Designing a small binder for phosphoglycerate mutase

A proline, its side chain closed into a ring with its own backbone, marked the spot on our target where a strand gave way to a helix. Nearby lay leucines and other hydrophobic residues, bordered by charged ones. The target was the 2,3-diphosphoglycerate-dependent phosphoglycerate mutase from Pseudomonadota, and the starting design was a minibinder of 64 residues.

Target sequence: MQLIRKPFVFMRHGETALNREQRICGSTDIPLSPLGEKQALAARALLAQDWSLVATSGLLRAQQTARLALPDTRLLIAPGLNERHWGELEGAPLSQLLPYGSTPAGGESWSEFSQRVLRVLNALLEQYSLPLIVAHSGVYRVIRDAITGTPDGPRIENARPMRIDPVGTGTGWDLQLFEKEAVND

Starting binder: MKPAEDFTLEDILAVIAEVFGEGFPIKDEFEVEFYAGFMAKKFGEEYKEYFRRILLDYYKRLRQ

Structure prediction before any mutation:
Amino acid sequence: MQLIRKPFVFMRHGETALNREQRICGSTDIPLSPLGEKQALAARALLAQDWSLVATSGLLRAQQTARLALPDTRLLIAPGLNERHWGELEGAPLSQLLPYGSTPAGGESWSEFSQRVLRVLNALLEQYSLPLIVAHSGVYRVIRDAITGTPDGPRIENARPMRIDPVGTGTGWDLQLFEKEAVND
Amino acid sequence: MKPAEDFTLEDILAVIAEVFGEGFPIKDEFEVEFYAGFMAKKFGEEYKEYFRRILLDYYKRLRQ
Repeated sequence: MQLIRKPFVFMRHGETALNREQRICGSTDIPLSPLGEKQALAARALLAQDWSLVATSGLLRAQQTARLALPDTRLLIAPGLNERHWGELEGAPLSQLLPYGSTPAGGESWSEFSQRVLRVLNALLEQYSLPLIVAHSGVYRVIRDAITGTPDGPRIENARPMRIDPVGTGTGWDLQLFEKEAVND
Repeated sequence: MKPAEDFTLEDILAVIAEVFGEGFPIKDEFEVEFYAGFMAKKFGEEYKEYFRRILLDYYKRLRQ
């Protein structure tokens, strides 16, 4: 399944206690830490514009981040954007993370995870221009895989909005920090 | 595949859950409109009012 070639903005949820401890969150429904709440509030200025759609995963940390960053905006809650279920590895140190192509016991395969994420993203892109997606590091890796052919790369920072643009008439994409459109020429 | 005008509520909810995930909420009329639009995009824009009516009735029953 290919990602539809339309621009969108992605933001990983704010910090949780498991992120601070460098542990796998997965489907565990842990809330934001106090730092995560501050990160989400700080994103408010970066995201202060009208949005045709703001979508989150069904997990509390994503919803909390979006509510703090966008307090007057309605959210579409899409459980298909939930973080990868890591099964028996949930709560384990990040040093025990398997290659993304390996399936954790009791968890999701990469194919199952990536397909459910892409189904949601494509449905949103078909209906809305420049939607804002608030979700998880694994969801960003699905996007990276669809764009570059690999999920590998640096872990995306908490609560830092990224703009994702198709470029040119070919298959290229651009990934950069989101900045509101400037009004000065 | 059955004609869109023969879709039951269960058919509509199953299609939505396949894309958006099991346990997707319908908590307000914004979500009714969003999912009616999604269904219409998938099965024909001429059926948008049909889908909206079924989803709106479902949403109203959930509030009781």

Every structure and outcome I'll describe came from computation, and none from experiment.

At the start, the binder's first helix set E18 and V19 against target R119, and F20 against target G80, V120 and A123. A loop followed, with F24 on that proline, target P79, then P25 on target I77 and D28 in a salt bridge with target R74. The second helix contributed F30, F34, Y35, F38 and K41. Each round tried one mutation on the best design so far.

In round one, E18→D was evaluated for its predicted effect on binding, and the call was neutral. This first-helix residue hydrogen-bonded to target R119 through its backbone, so a shorter side chain could keep the bond. Binder F34 lost its backbone hydrogen bond to target Q127 at no apparent cost. The starting design stayed.

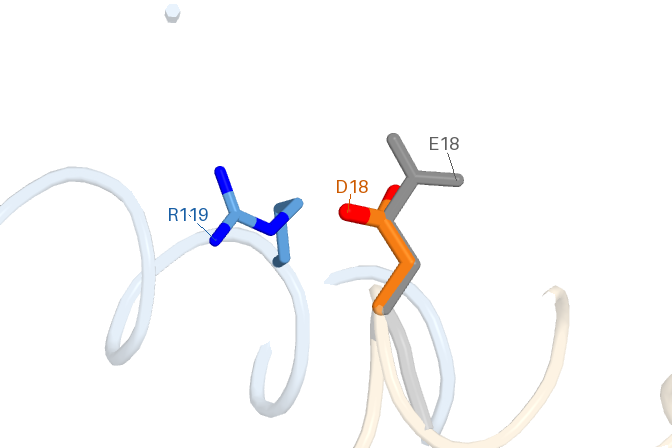
E18→D beside target R119, with the old side chain in gray, the new one in orange and the target in blue. The close-ups each come from a single predicted structure, whose polar contacts are dashed; a bond that most other predictions lack is treated as absent in the text.

I'd call round two's G23→M a heavy loser for predicted binding. The loop glycine had grazed target P79, whereas methionine found no lasting contact, and binder P25 came off target I77. Glycine allows backbone shapes that other residues resist, so the replacement may have distorted the loop.

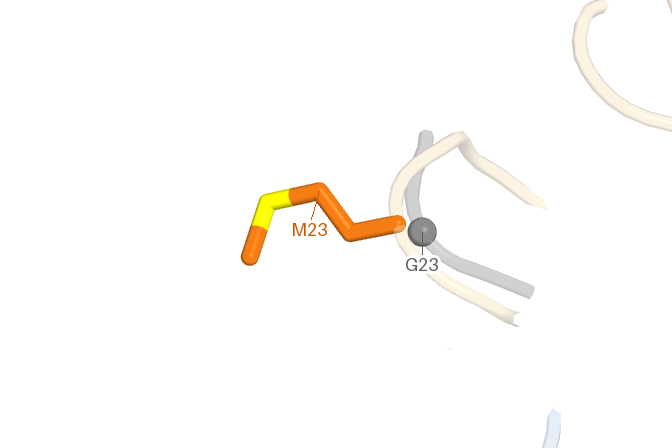
G23→M, with no target residue near enough to draw.

For round three, Y35→W went down as unfavorable for modelled binding. Either ring rested on target L76 from the second helix, but the neighbors shifted. Binder F30 left target L53 and binder F34 let go of target Q127, although binder F20 gained target L124. The bulkier tryptophan perhaps changed how the helix sat, and tyrosine was kept.

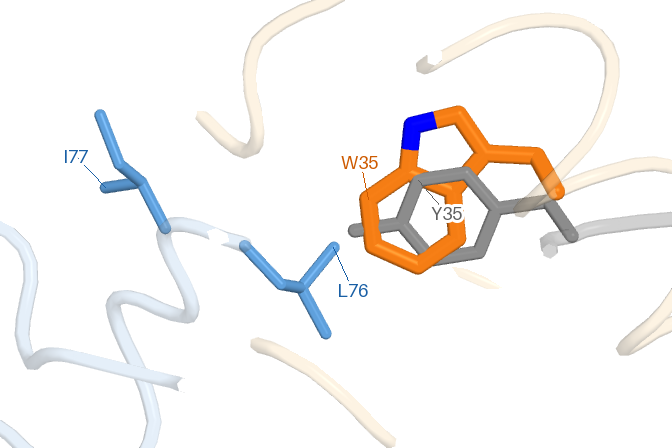
Y35→W with target L76 and I77.

With E22→G in round four, the predicted affinity fell. The loop glutamate had only brushed target P79, and glycine made no steady contact. Target I77 lost binder P25 and met binder K27 instead. One reading is that an extra glycine left the loop too loose.

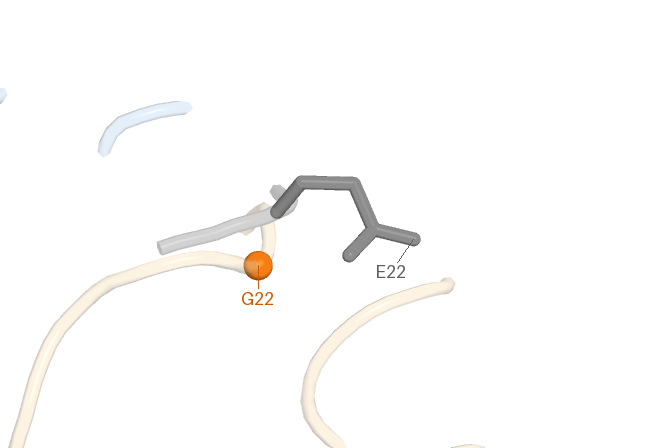
The binder at the E22→G mutation.

In round five, the binder bearing E22→D was predicted to engage the target about as tightly as the best design so far. Aspartate brushed target P79 just as glutamate had. Taken with the glycine result, this suggested that having a side chain here, possibly an acidic one, mattered more than its length. E22 stayed.

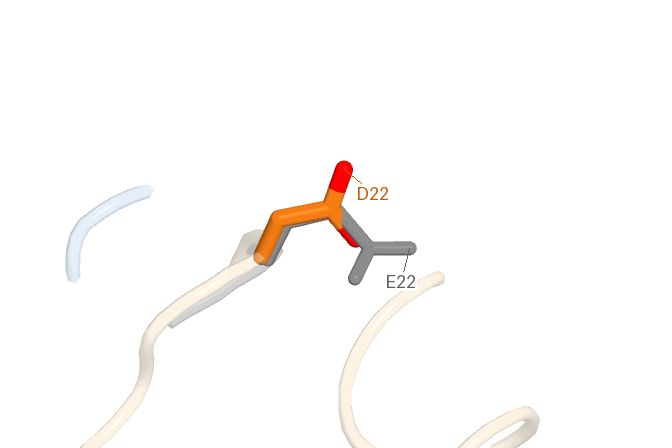
A close view of E22→D.

Round six tested Y47→H, and the computed verdict on binding was neutral. This position lay in the third helix, where neither ring held on to the target, which probably explained the indifference.

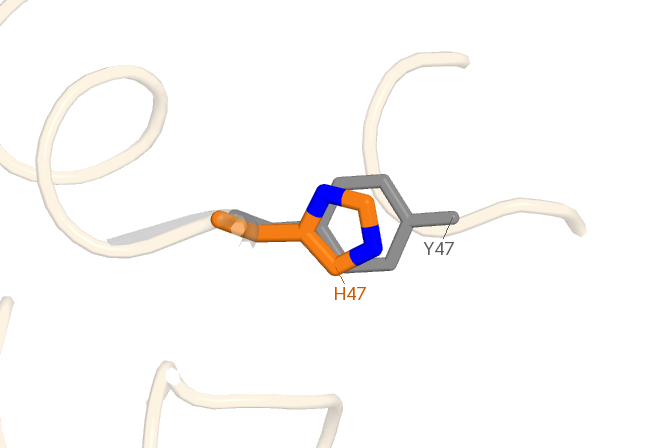
Y47→H, with no target residue in drawing range.

I'd count F20→I, in round seven, a loser for predicted binding. From the first helix, phenylalanine had reached target V120 and A123. Isoleucine kept the hydrogen bond between its backbone and that of target G80, but gave up those helix residues and leaned on target A78. Being hydrophobic was evidently not enough, and the reach of the ring seemed to matter.

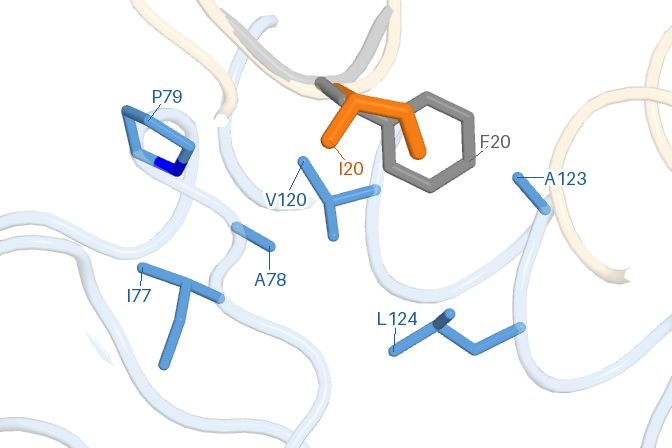
F20→I among target I77, A78, P79, V120, A123 and L124.

Round eight's E33→N came out as favorable for computed binding. Neither residue at this second-helix position made steady contact with the target, and binder F34 actually lost both its packing and its hydrogen bond with target Q127. The mutation removed a negative charge, but the contacts did not explain the gain. N33 was carried forward in the new best design so far.

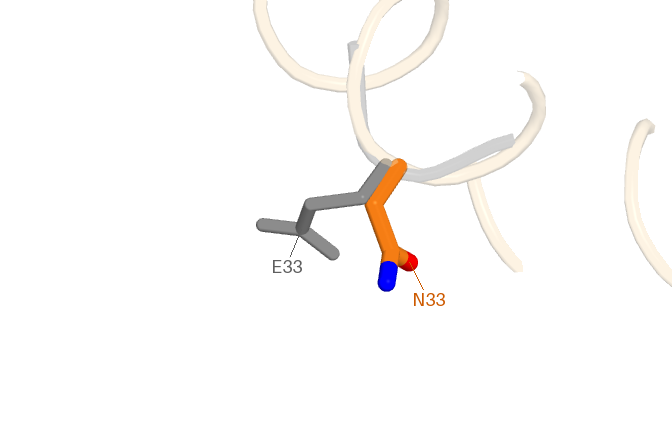
The binder at the E33→N mutation.

With F30→L in round nine, the expected affinity dropped. In the second helix, phenylalanine had spanned target L53 and R74, while leucine held only R74. Binder F20 also lost target V120, and binder F34 lost target L124. Binder K27 moved away from the like charge of target R67, onto target I77 and the backbone of target L75, but that did not compensate. A broad, flat ring probably bridged a leucine and an arginine better, and F30 remained.

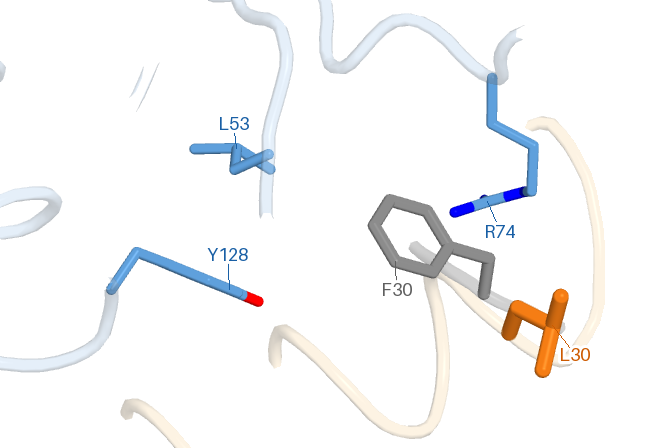
F30→L with target L53, R74 and Y128.

In round ten, the binder carrying G21→Y was predicted to hold the target far less tightly than the best design so far. This loop glycine had lain lightly against target P79 and G80. With tyrosine, the binder could not be placed reliably, so I can't describe new contacts. There may have been no room for a ring, or the turn may have needed glycine's freedom.

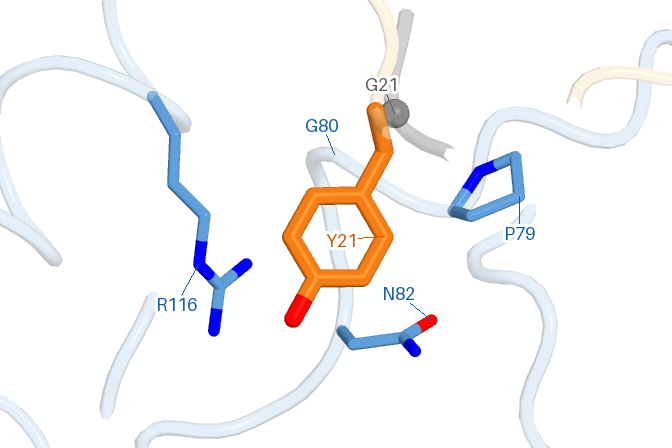
G21→Y with target P79, G80, N82 and R116.

Round eleven assessed D6→E, and the call on predicted binding was neutral. Lengthening this acidic side chain, in a loop near the binder's start, preserved its charge and left it still without a steady partner on the target. It was not adopted.

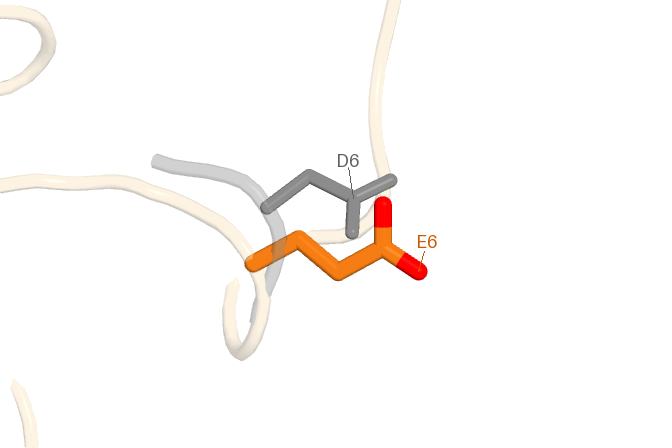
A close view of D6→E.

I'd call F7→L, in round twelve, neutral for modelled binding. Neither residue at this loop position engaged the target. The same substitution had hurt at binder position 30, presumably because that ring sat in the interface. F7 stayed.

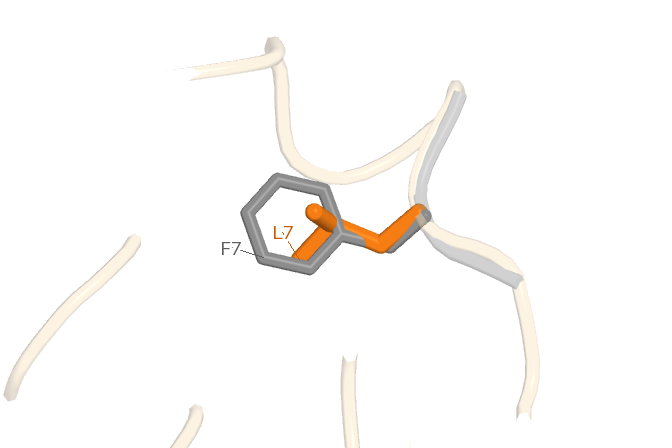
F7→L, with no target residue close enough to show.

In round thirteen, the predicted effect of E31→D on binding was favorable. From the second helix, glutamate had skimmed target L75, L76 and I77, and the shorter aspartate skimmed only L75 and L76. Binder K27 now lay against target I77, hydrogen-bonded to the backbone of target L75, and was no longer near the positive charge of target R67. Shortening the acid may have let that lysine settle. We saw the same lysine shift with F30→L, but here it came without the lost packing. D31 joined N33 in the best design so far.

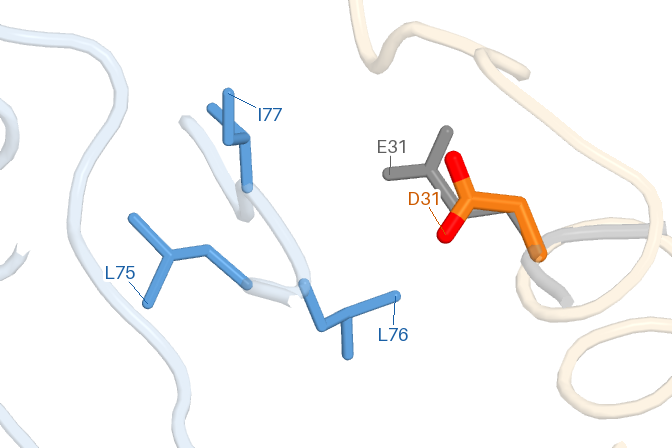
E31→D beside target L75, L76 and I77.

With F24→I in round fourteen, the computed affinity fell sharply. Isoleucine still rested on target P79, yet contacts gave way well beyond the loop. Binder E18 lost its hydrogen bond to target R119, binder K27 left target I77, and binder K41 left target E126. Aromatic rings pair well with proline, and I suspect this pairing helped position the whole binder. F24 was retained.

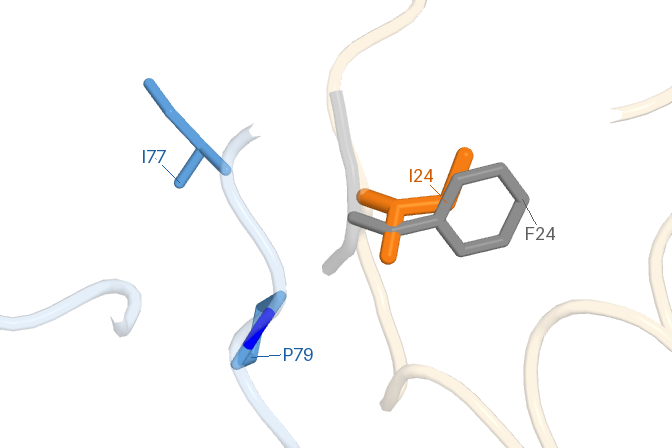
F24→I with target I77 and P79.

In round fifteen, the binder bearing F34→V was predicted to engage the target more tightly than the best design so far. This second-helix phenylalanine had contacted target L76, L124, Q127 and Y128, though its hold on Q127 had come and gone. Valine kept L76 and Y128 and made a backbone hydrogen bond to Q127. Meanwhile, binder F20 gained target L76 and L124, and the backbone of binder F38 also bonded to target Q127. The smaller side chain plausibly let the helix settle closer and made room for F20. V34 was carried forward.

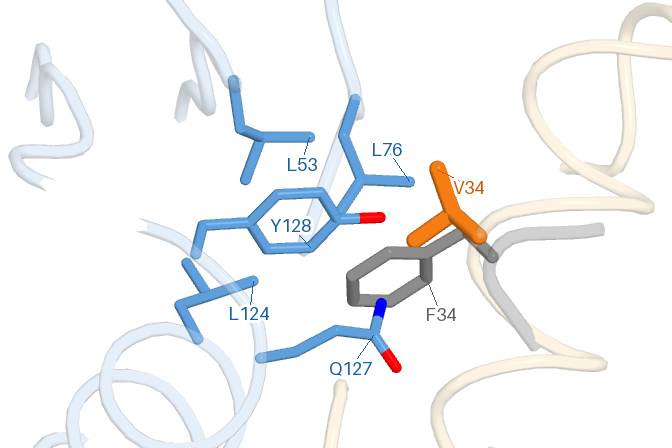
F34→V among target L53, L76, L124, Q127 and Y128.

In round sixteen, F38→V was evaluated, and the prediction for binding was neutral. Further along the second helix, phenylalanine had rested on target A123 with a backbone hydrogen bond to target Q127, and valine only grazed them. Binder V19, F20 and F24 also lost their packing on target R119, A123 and P79, respectively. The contacts did not explain why this cost so little. F38 stayed.

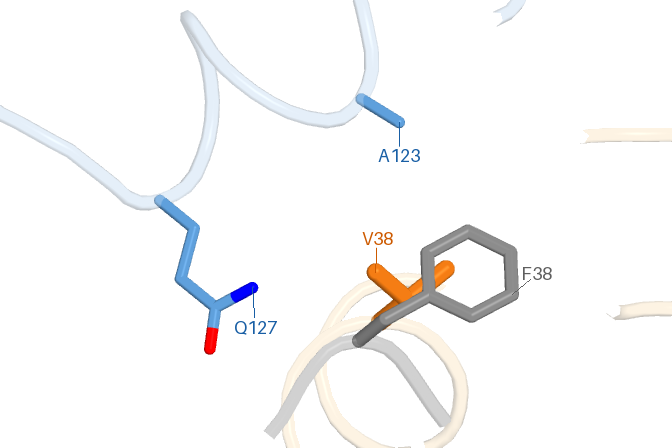
F38→V with target A123 and Q127.

The best design overall combined E31→D, E33→N and F34→V. It was predicted to bind far better than the start, and its interface was modelled with confidence.

Final binder: MKPAEDFTLEDILAVIAEVFGEGFPIKDEFDVNVYAGFMAKKFGEEYKEYFRRILLDYYKRLRQ

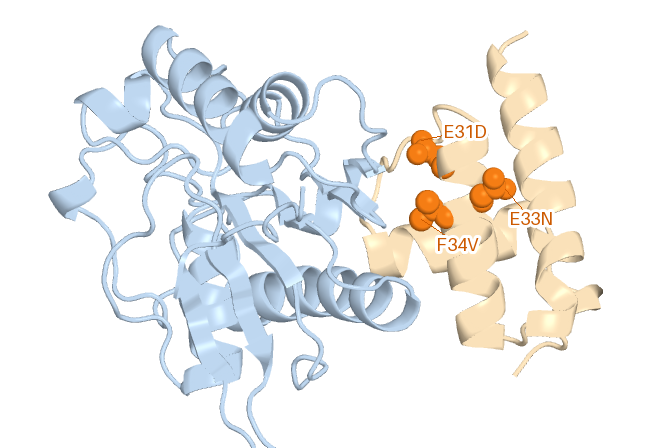
The whole final complex, with the target in pale blue, the binder in pale orange and the side chains changed by E31→D, E33→N and F34→V as orange spheres.

So what did this target want? The predictions favored aromatic rings at three binder positions: F20 against target L76, V120, A123 and L124, F24 on target P79, and F30 across target L53 and R74. The aliphatic replacement tried at each fared worse. More bulk was not always favored, however. Over target L76, valine beat phenylalanine at binder position 34 and tyrosine beat tryptophan at 35, while position 38 accepted either phenylalanine or valine.

Around that core, the favored design kept binder D28 paired with target R74, placed binder K27 on the target strand away from R67, and made backbone hydrogen bonds to target G80, R119 and Q127. The predictions preferred the shorter acid at binder position 31 and, for unclear reasons, asparagine at 33. In the binder's loop, they favored keeping an acidic residue rather than glycine at 22, and avoiding large side chains in place of the glycines at 21 and 23.